# Mutating a nanobody against a DUF2267 protein

The target was the DUF2267 domain-containing protein from Siculibacillus lacustris.

Target sequence: MTLPRDYVRAFQDFEQFLGDLKDSTLLATHNVAYAETRAVLHVFRRRLTAEQGLAFATVLPPLLRALFVEDWPIGAPVARFGDPDDLAAEVAAEREPHNVAPSSAIADVAATLRRHVDRVALDQVLAALPDGARAYWRA

Starting nanobody, numbered sequentially along the chain: QVQLQESGGGLVQAGGSLRLSCAASGSISSMDAAGWYRQAPGKQREFVAISRGGKGTAAGSVKGRFTISRDNAKNTVYLQMNSLEPEDTAVYYCNVIVRSREYWGQGTQVTVSA

Here is the predicted structure of the unmutated complex.
């Protein structure tokens, strides 16, 4: 049985996102790009309530949306964004032991995401999220 | 399932020190990353420190005063807090990542009096 067309397209979109991130930032493999994307998404979601996270997820391509919500400890207290250097340290910690995350990881994923989503929809959702959300995703 | 138990909080005078502990138990082979967040009354929870792969990083606001360390054999992470200030008063929460799953403790109160 062949896969439904929507699932095939979702996989292709995900592969294109990871390839774009990998190629634009000189990452070695799709797996490294995947781990970096996961870290950036999960550090971001730590600053959101579940309701806010679902609102953000509406603009994501299907497999990025799945990655964003994976293993979410719903009900955990929401953190404030904090300084960019502290956010970068959190992202780096999420990626080890496989690779040291570059200090640019958040900006790299943000730039790639903006090339793969409806930018107007993304900016509208971010405007309704806590202070710091727009800055987090600024390429 | 992983359970986290924080301990070591309490009341201390400004300039004093405390050592927080967070022991992870349950279905756990190792802690991939472990860290601390805090929430002061009326404020949002904020990042304090994180340890992965034998390296620790503390938030800029506590750098030089707070040190994170861990004992992998006991699945325990520590936060050494020195030169405490009243602004450090908060509930401190342990955060542990095991195979990409994130777990949170219930928190321990630290109160720093003038």

All structures and outcomes here came from computational predictions of the binding interface, and none was measured.

## Candidate 1: I97F

Ile97, in the nanobody's CDR3, only grazed the target's Arg46 and Glu94. The predicted verdict on I97F was neutral. The phenylalanine packed against Glu94, but an aromatic ring probably gained little from a charged neighbor. The starting design remained the incumbent.

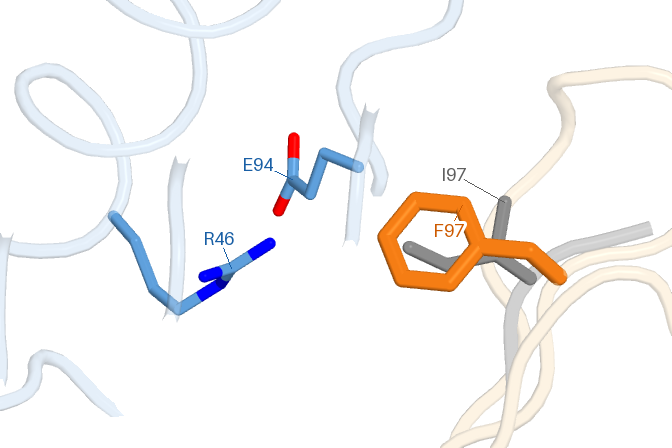
I97F beside Arg46 and Glu94, with the old side chain in gray, the new one in orange and target residues in blue. Here and below, any dashes link polar atoms that lie close in one sampled model; a bond that most other predictions lack is treated as absent in the text.

## Candidate 2: S100D

Ser100, also in CDR3, hydrogen-bonded through its backbone to the target's Arg38. Given S100D, the variant was expected to fall short of the incumbent in binding. No reliable pose emerged. Aspartate might seem a natural partner for Arg38, but nearby acidic target residues may have repelled it.

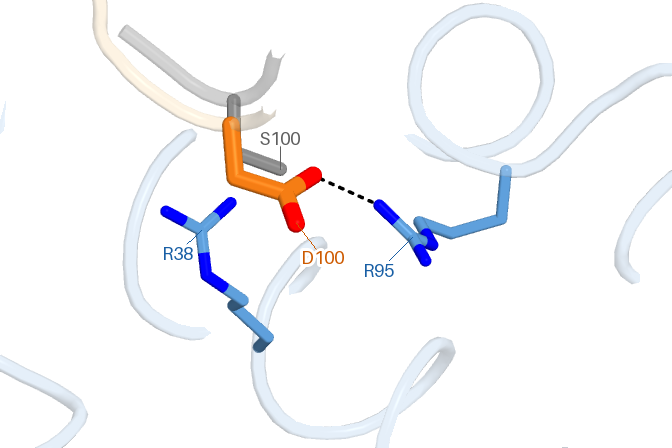
S100D with the target's Arg38 and Arg95.

## Candidate 3: T57S

Thr57 in CDR2 rested against the target's Ala89. The computed call on T57S was no difference. Serine, a methyl group smaller, hardly reached Ala89, suggesting that this contact contributed little. Threonine stayed.

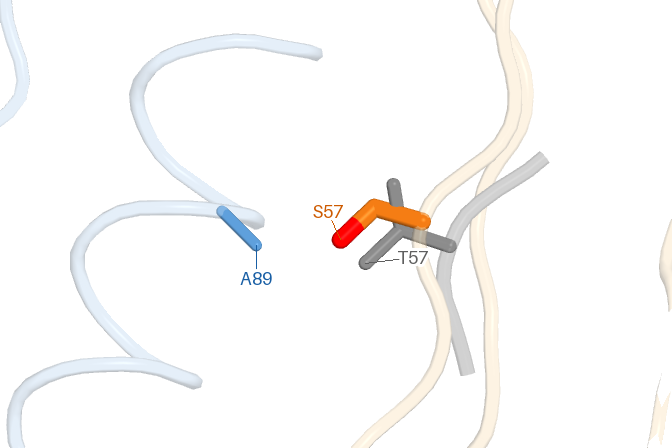
T57S with the target's Ala89.

## Candidate 4: A59R

Ala59 in CDR2 brushed the target's Asp86. As far as predicted binding went, A59R was detrimental. The complex could not be modelled with confidence. Despite the prospect of a salt bridge, arginine may have been too bulky beside the nanobody's Gly60, whose backbone hydrogen-bonded to Asp86.

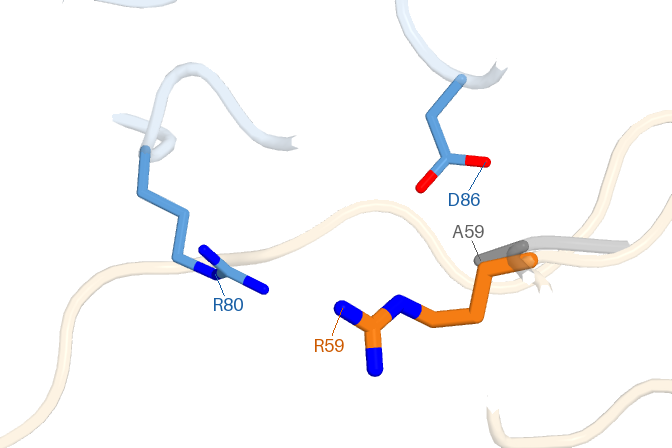
A59R with the target's Arg80 and Asp86.

## Candidate 5: S100N

This mutation put asparagine in place of Ser100, whose backbone bonded to the target's Arg38. With S100N applied, predicted binding was maintained. Asn100 kept that bond and packed against Arg38, while the nanobody's Arg52 lost contact with the target's Glu96. The tolerance for an amide suggested that aspartate's problem had been its charge. Serine was retained.

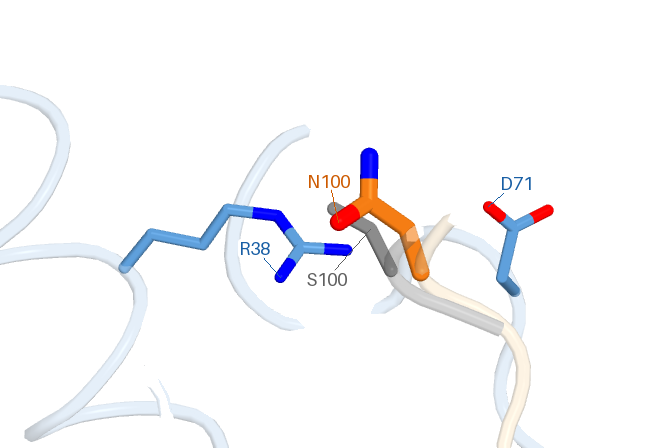
S100N with the target's Arg38 and Asp71.

## Candidate 6: R52I

Arg52 in CDR2 hydrogen-bonded to the backbone of the target's Ala93 and lay against Ala93, Arg95 and Glu96. For R52I, the predicted verdict was a large loss, with no dependable pose. Isoleucine's branched hydrocarbon side chain cannot donate a hydrogen bond, so it probably left the Ala93 backbone without its partner.

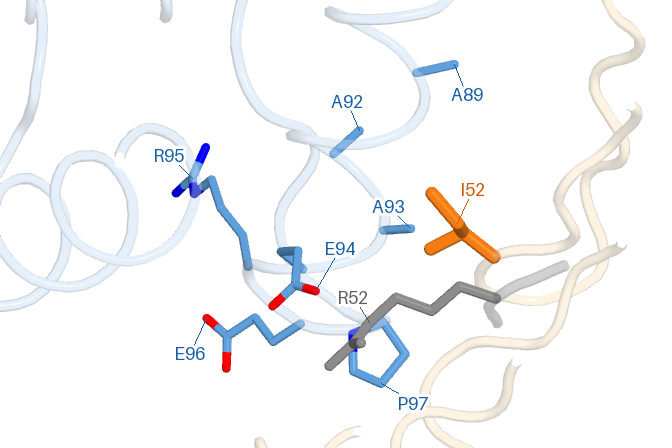
R52I beside the target's Ala93, Arg95 and Glu96.

## Candidate 7: I50V/G53Q/R101L

In CDR2, Ile50 packed against the target's Ala93, and Gly53 had no consistent contact. In CDR3, Arg101 lay against the target's Asp71 and formed a salt bridge with it. Given I50V/G53Q/R101L, the variant was expected to roughly equal the incumbent in binding.

Val50 touched both Ala89 and Ala93, Gln53 reached the target's Pro97, and Leu101 still met Asp71 without the charge pairing. Gains and losses may have cancelled, or each may have been small. None of these mutations was adopted here.

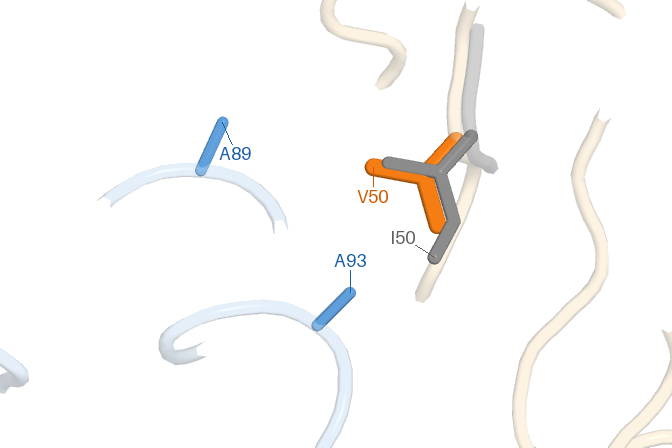
I50V with the target's Ala89 and Ala93.

## Candidate 8: S100R

Ser100 still offered only its backbone hydrogen bond to the target's Arg38. The computed call on S100R was better, making this the new incumbent.

Arg100 kept the bond, packed against Arg38, hydrogen-bonded to the target's Tyr34 and formed a salt bridge with its Glu70. Reaching these partners apparently outweighed the like charge of Arg38. A preference for positive charge would also fit the poor result with aspartate and the neutral one with asparagine.

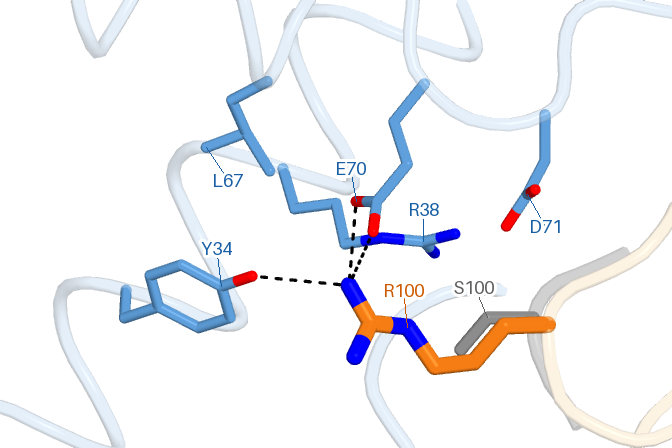
S100R among the target's Tyr34, Arg38 and Glu70.

## Candidate 9: I50E

Ile50 presented a hydrophobic side chain to the target's Ala93. For predicted binding, I50E was severely detrimental, and no credible pose was found. Glutamate would probably bury a charge against alanines, close to the target's acidic Glu90 and Glu94. Valine, tolerated earlier alongside other mutations, had preserved the nonpolar character.

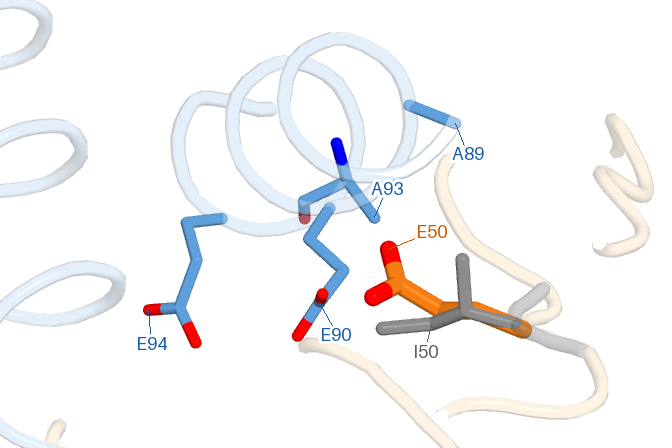
I50E laid onto the earlier design's pose, with the target's Ala89, Glu90, Ala93 and Glu94.

## Candidate 10: R52K/A58R/A59F

All three sites lay in CDR2. Arg52 bonded to the target's Ala93 backbone and packed along Ala93, Arg95 and Glu96, while Ala58 and Ala59 skimmed its Asp86. With R52K/A58R/A59F applied, predicted binding was sharply reduced, and the pose became uncertain. Bulk replacing the two alanines was a plausible cause, as was altered hydrogen bonding at position 52, but their effects could not be separated.

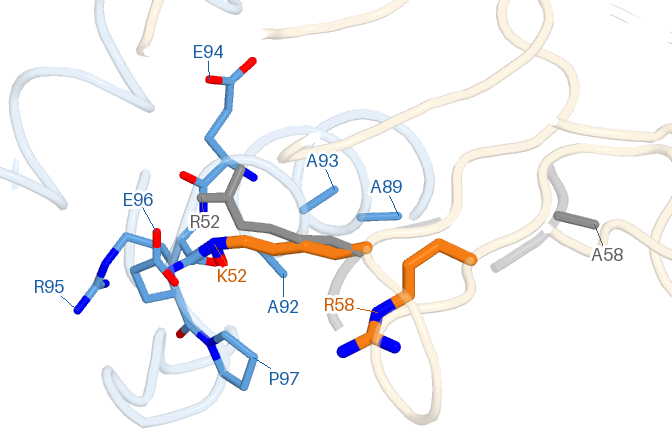
R52K and A58R, with target residues including Ala93, Arg95 and Glu96.

## Candidate 11: R101L

Arg101 packed against the target's Asp71 and paired with its charge. On its own, R101L drew a neutral predicted verdict. Leucine kept the packing and gave up the salt bridge, which perhaps mattered little because water competes well for exposed charges. The incumbent was unchanged.

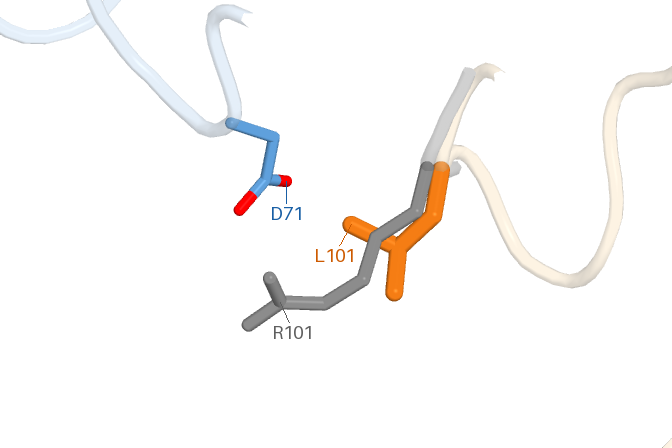
R101L with the target's Asp71.

## Candidate 12: A58K

Ala58 made only glancing contact with the target's Asp86. Given A58K, the variant was expected to bind less well than the incumbent. Lysine likewise hardly met Asp86 and formed no salt bridge, while the nanobody's Arg52 gained packing against the target's Glu94. These contacts did not explain the loss.

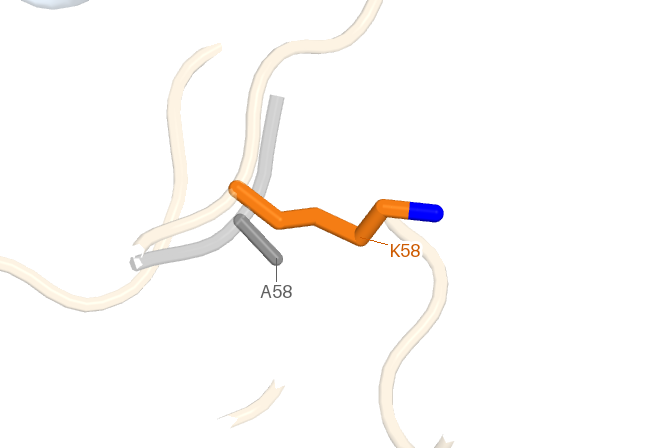
A58K, with no target residue close enough to be drawn.

## Candidate 13: R52S

Arg52 stretched across the target's Ala93, Arg95 and Glu96, hydrogen-bonding to the Ala93 backbone. For R52S, the computed call was better, and it joined S100R in the incumbent.

Serine kept both the hydrogen bond and the packing at Ala93 while shedding the other contacts. Together with the isoleucine result, this suggested that the bond mattered more than reach. A short hydroxyl side chain may have supplied it with less loss of flexibility, and without putting a positive charge near Arg95.

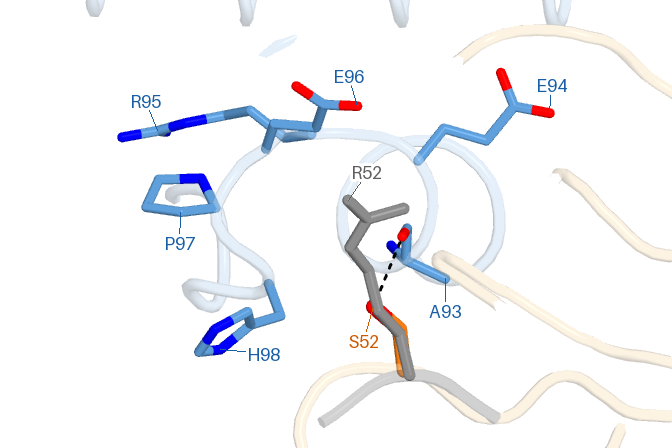
R52S beside the target's Ala93, Arg95 and Glu96.

## Candidate 14: S52A/R101K/E102Y

Ser52 bonded to and packed against the target's Ala93, and Arg101 now only packed against its Asp71. Glu102 in CDR3 formed a salt bridge with the target's Arg46, touched Pro73 and sat near the like-charged Glu94.

In terms of predicted binding, S52A/R101K/E102Y was highly detrimental and yielded no trustworthy pose. Losing both the serine hydroxyl and the glutamate charge probably removed two polar anchors, though neither loss was tested alone.

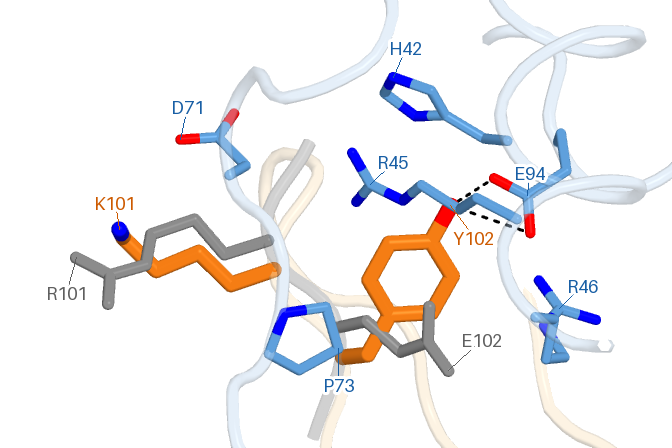
E102Y and R101K, with target residues including Arg46, Asp71 and Pro73.

## Candidate 15: R101L

In the incumbent carrying Ser52, Arg101 leaned on the target's Asp71 without a salt bridge. With R101L applied, binding was presumably maintained. Leucine made the same contact, again suggesting that the charge was dispensable. Arginine stayed in place.

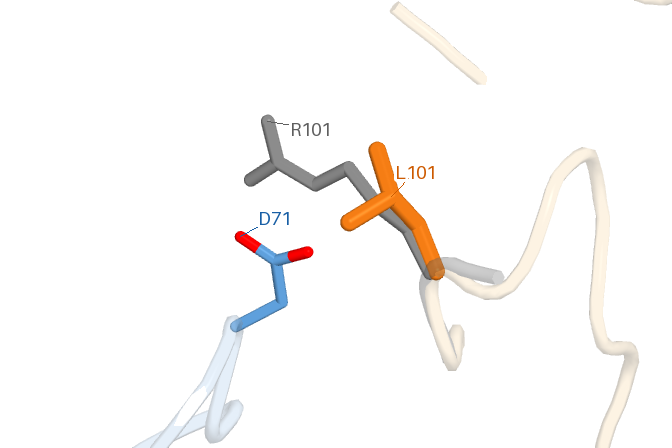
R101L next to the target's Asp71.

## Candidate 16: A59G

Ala59 lay just within reach of the target's Asp86. The predicted verdict on A59G was neutral, and the incumbent stood. Glycine made similarly faint contact, consistent with a site that needed no methyl group but had poorly accommodated arginine.

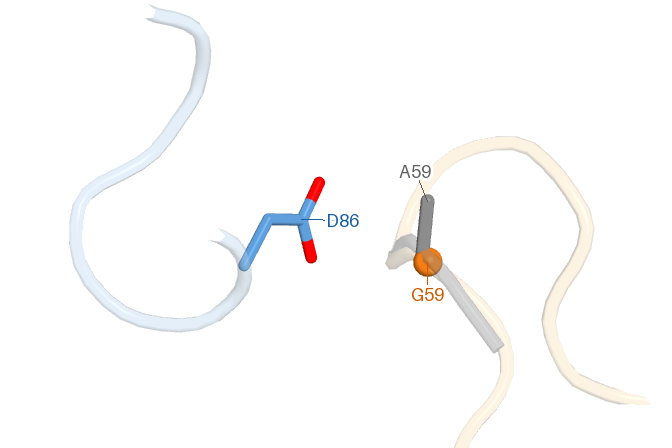
A59G with the target's Asp86.

## Candidate 17: M31Q/A59G/R101L

Met31 in CDR1 had no lasting target contact, Ala59 grazed the target's Asp86, and Arg101 packed against its Asp71. Given M31Q/A59G/R101L, the variant was expected to surpass the incumbent in binding, and all three mutations were carried forward.

Gln31 lightly touched the target's Pro97, while Gly59 and Leu101 kept their predecessors' contacts. Elsewhere, the nanobody's Ala33 gained packing against Ala93, and its Ile50 against Ala89, hinting at a closer fit on that target helix. A59G and R101L had each been neutral, but M31Q was never tried alone, so the gain belonged to the combination.

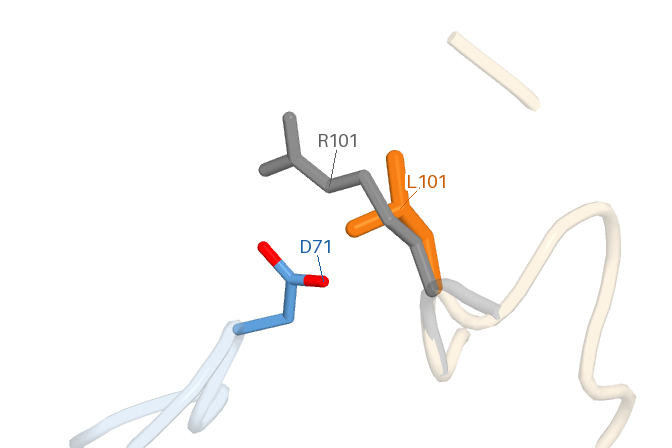
R101L shown with the target's Asp71.

## Candidate 18: R100L/L101Y/E102S

In CDR3, Arg100 now packed against the target's like-charged Arg38, without its earlier hydrogen bonds or salt bridge. Leu101 touched the target's Asp71, and Glu102 paired with Arg46 and rested on Pro73.

The computed call on R100L/L101Y/E102S was much worse, with no convincing pose. Both candidates that replaced Glu102 had now fared very badly, which pointed toward its salt bridge, although each carried other mutations.

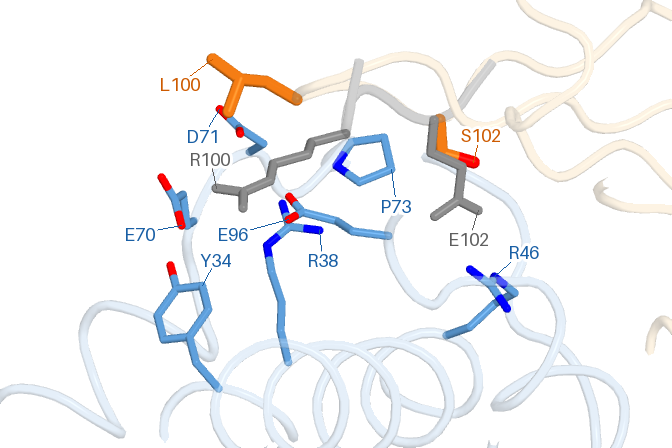
R100L and E102S laid onto the earlier design's pose, with target residues including Arg38, Arg46 and Pro73.

## The final design

Candidate 17 was the best overall, carrying M31Q/R52S/A59G/S100R/R101L. Its interface was confidently modelled, and its predicted binding was far better than the starting nanobody's.

Final sequence: QVQLQESGGGLVQAGGSLRLSCAASGSISSQDAAGWYRQAPGKQREFVAISSGGKGTAGGSVKGRFTISRDNAKNTVYLQMNSLEPEDTAVYYCNVIVRRLEYWGQGTQVTVSA

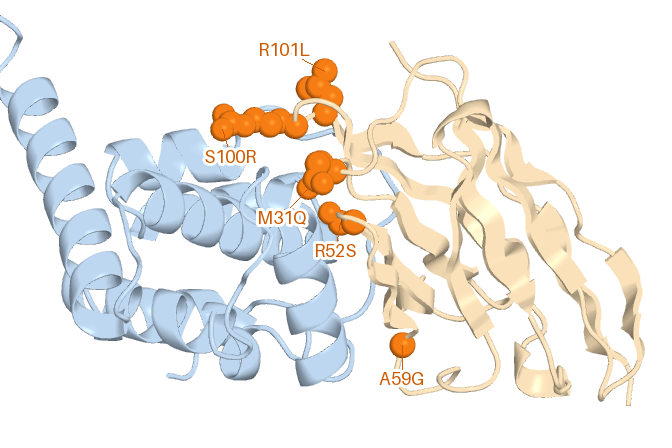
The final complex, with the target in pale blue, the nanobody in pale orange and the side chains that differ from the start as orange spheres.

## What this target wants from a binder

The predictions favored a nonpolar patch against the target's helical Ala89 and Ala93, supplied by the nanobody's Ala33, Ile50 and Thr57. Beside it, position 52 did best with a small hydrogen-bond donor, serine, facing the Ala93 backbone.

In CDR3, they favored arginine at 100 near the target's Arg38, although its polar contacts did not persist. Position 101 accepted leucine or arginine against Asp71, and the acid at 102 appeared worth keeping for Arg46.

The nanobody's framework carried much of the modelled interface, though it was never mutated. Tyr37 hydrogen-bonded to the target's Arg46 and Glu90, Phe47 covered Asp86 and Glu90, and Gly60 bonded to Asp86. Gln44, Arg45 and Glu46 held the target's Arg80 through packing, a backbone hydrogen bond and a salt bridge, respectively.

The predictions argued against acids at nanobody positions 50 and 100, a purely hydrophobic side chain at 52, and long basic residues at 58 or 59, even with the target's Asp86 nearby.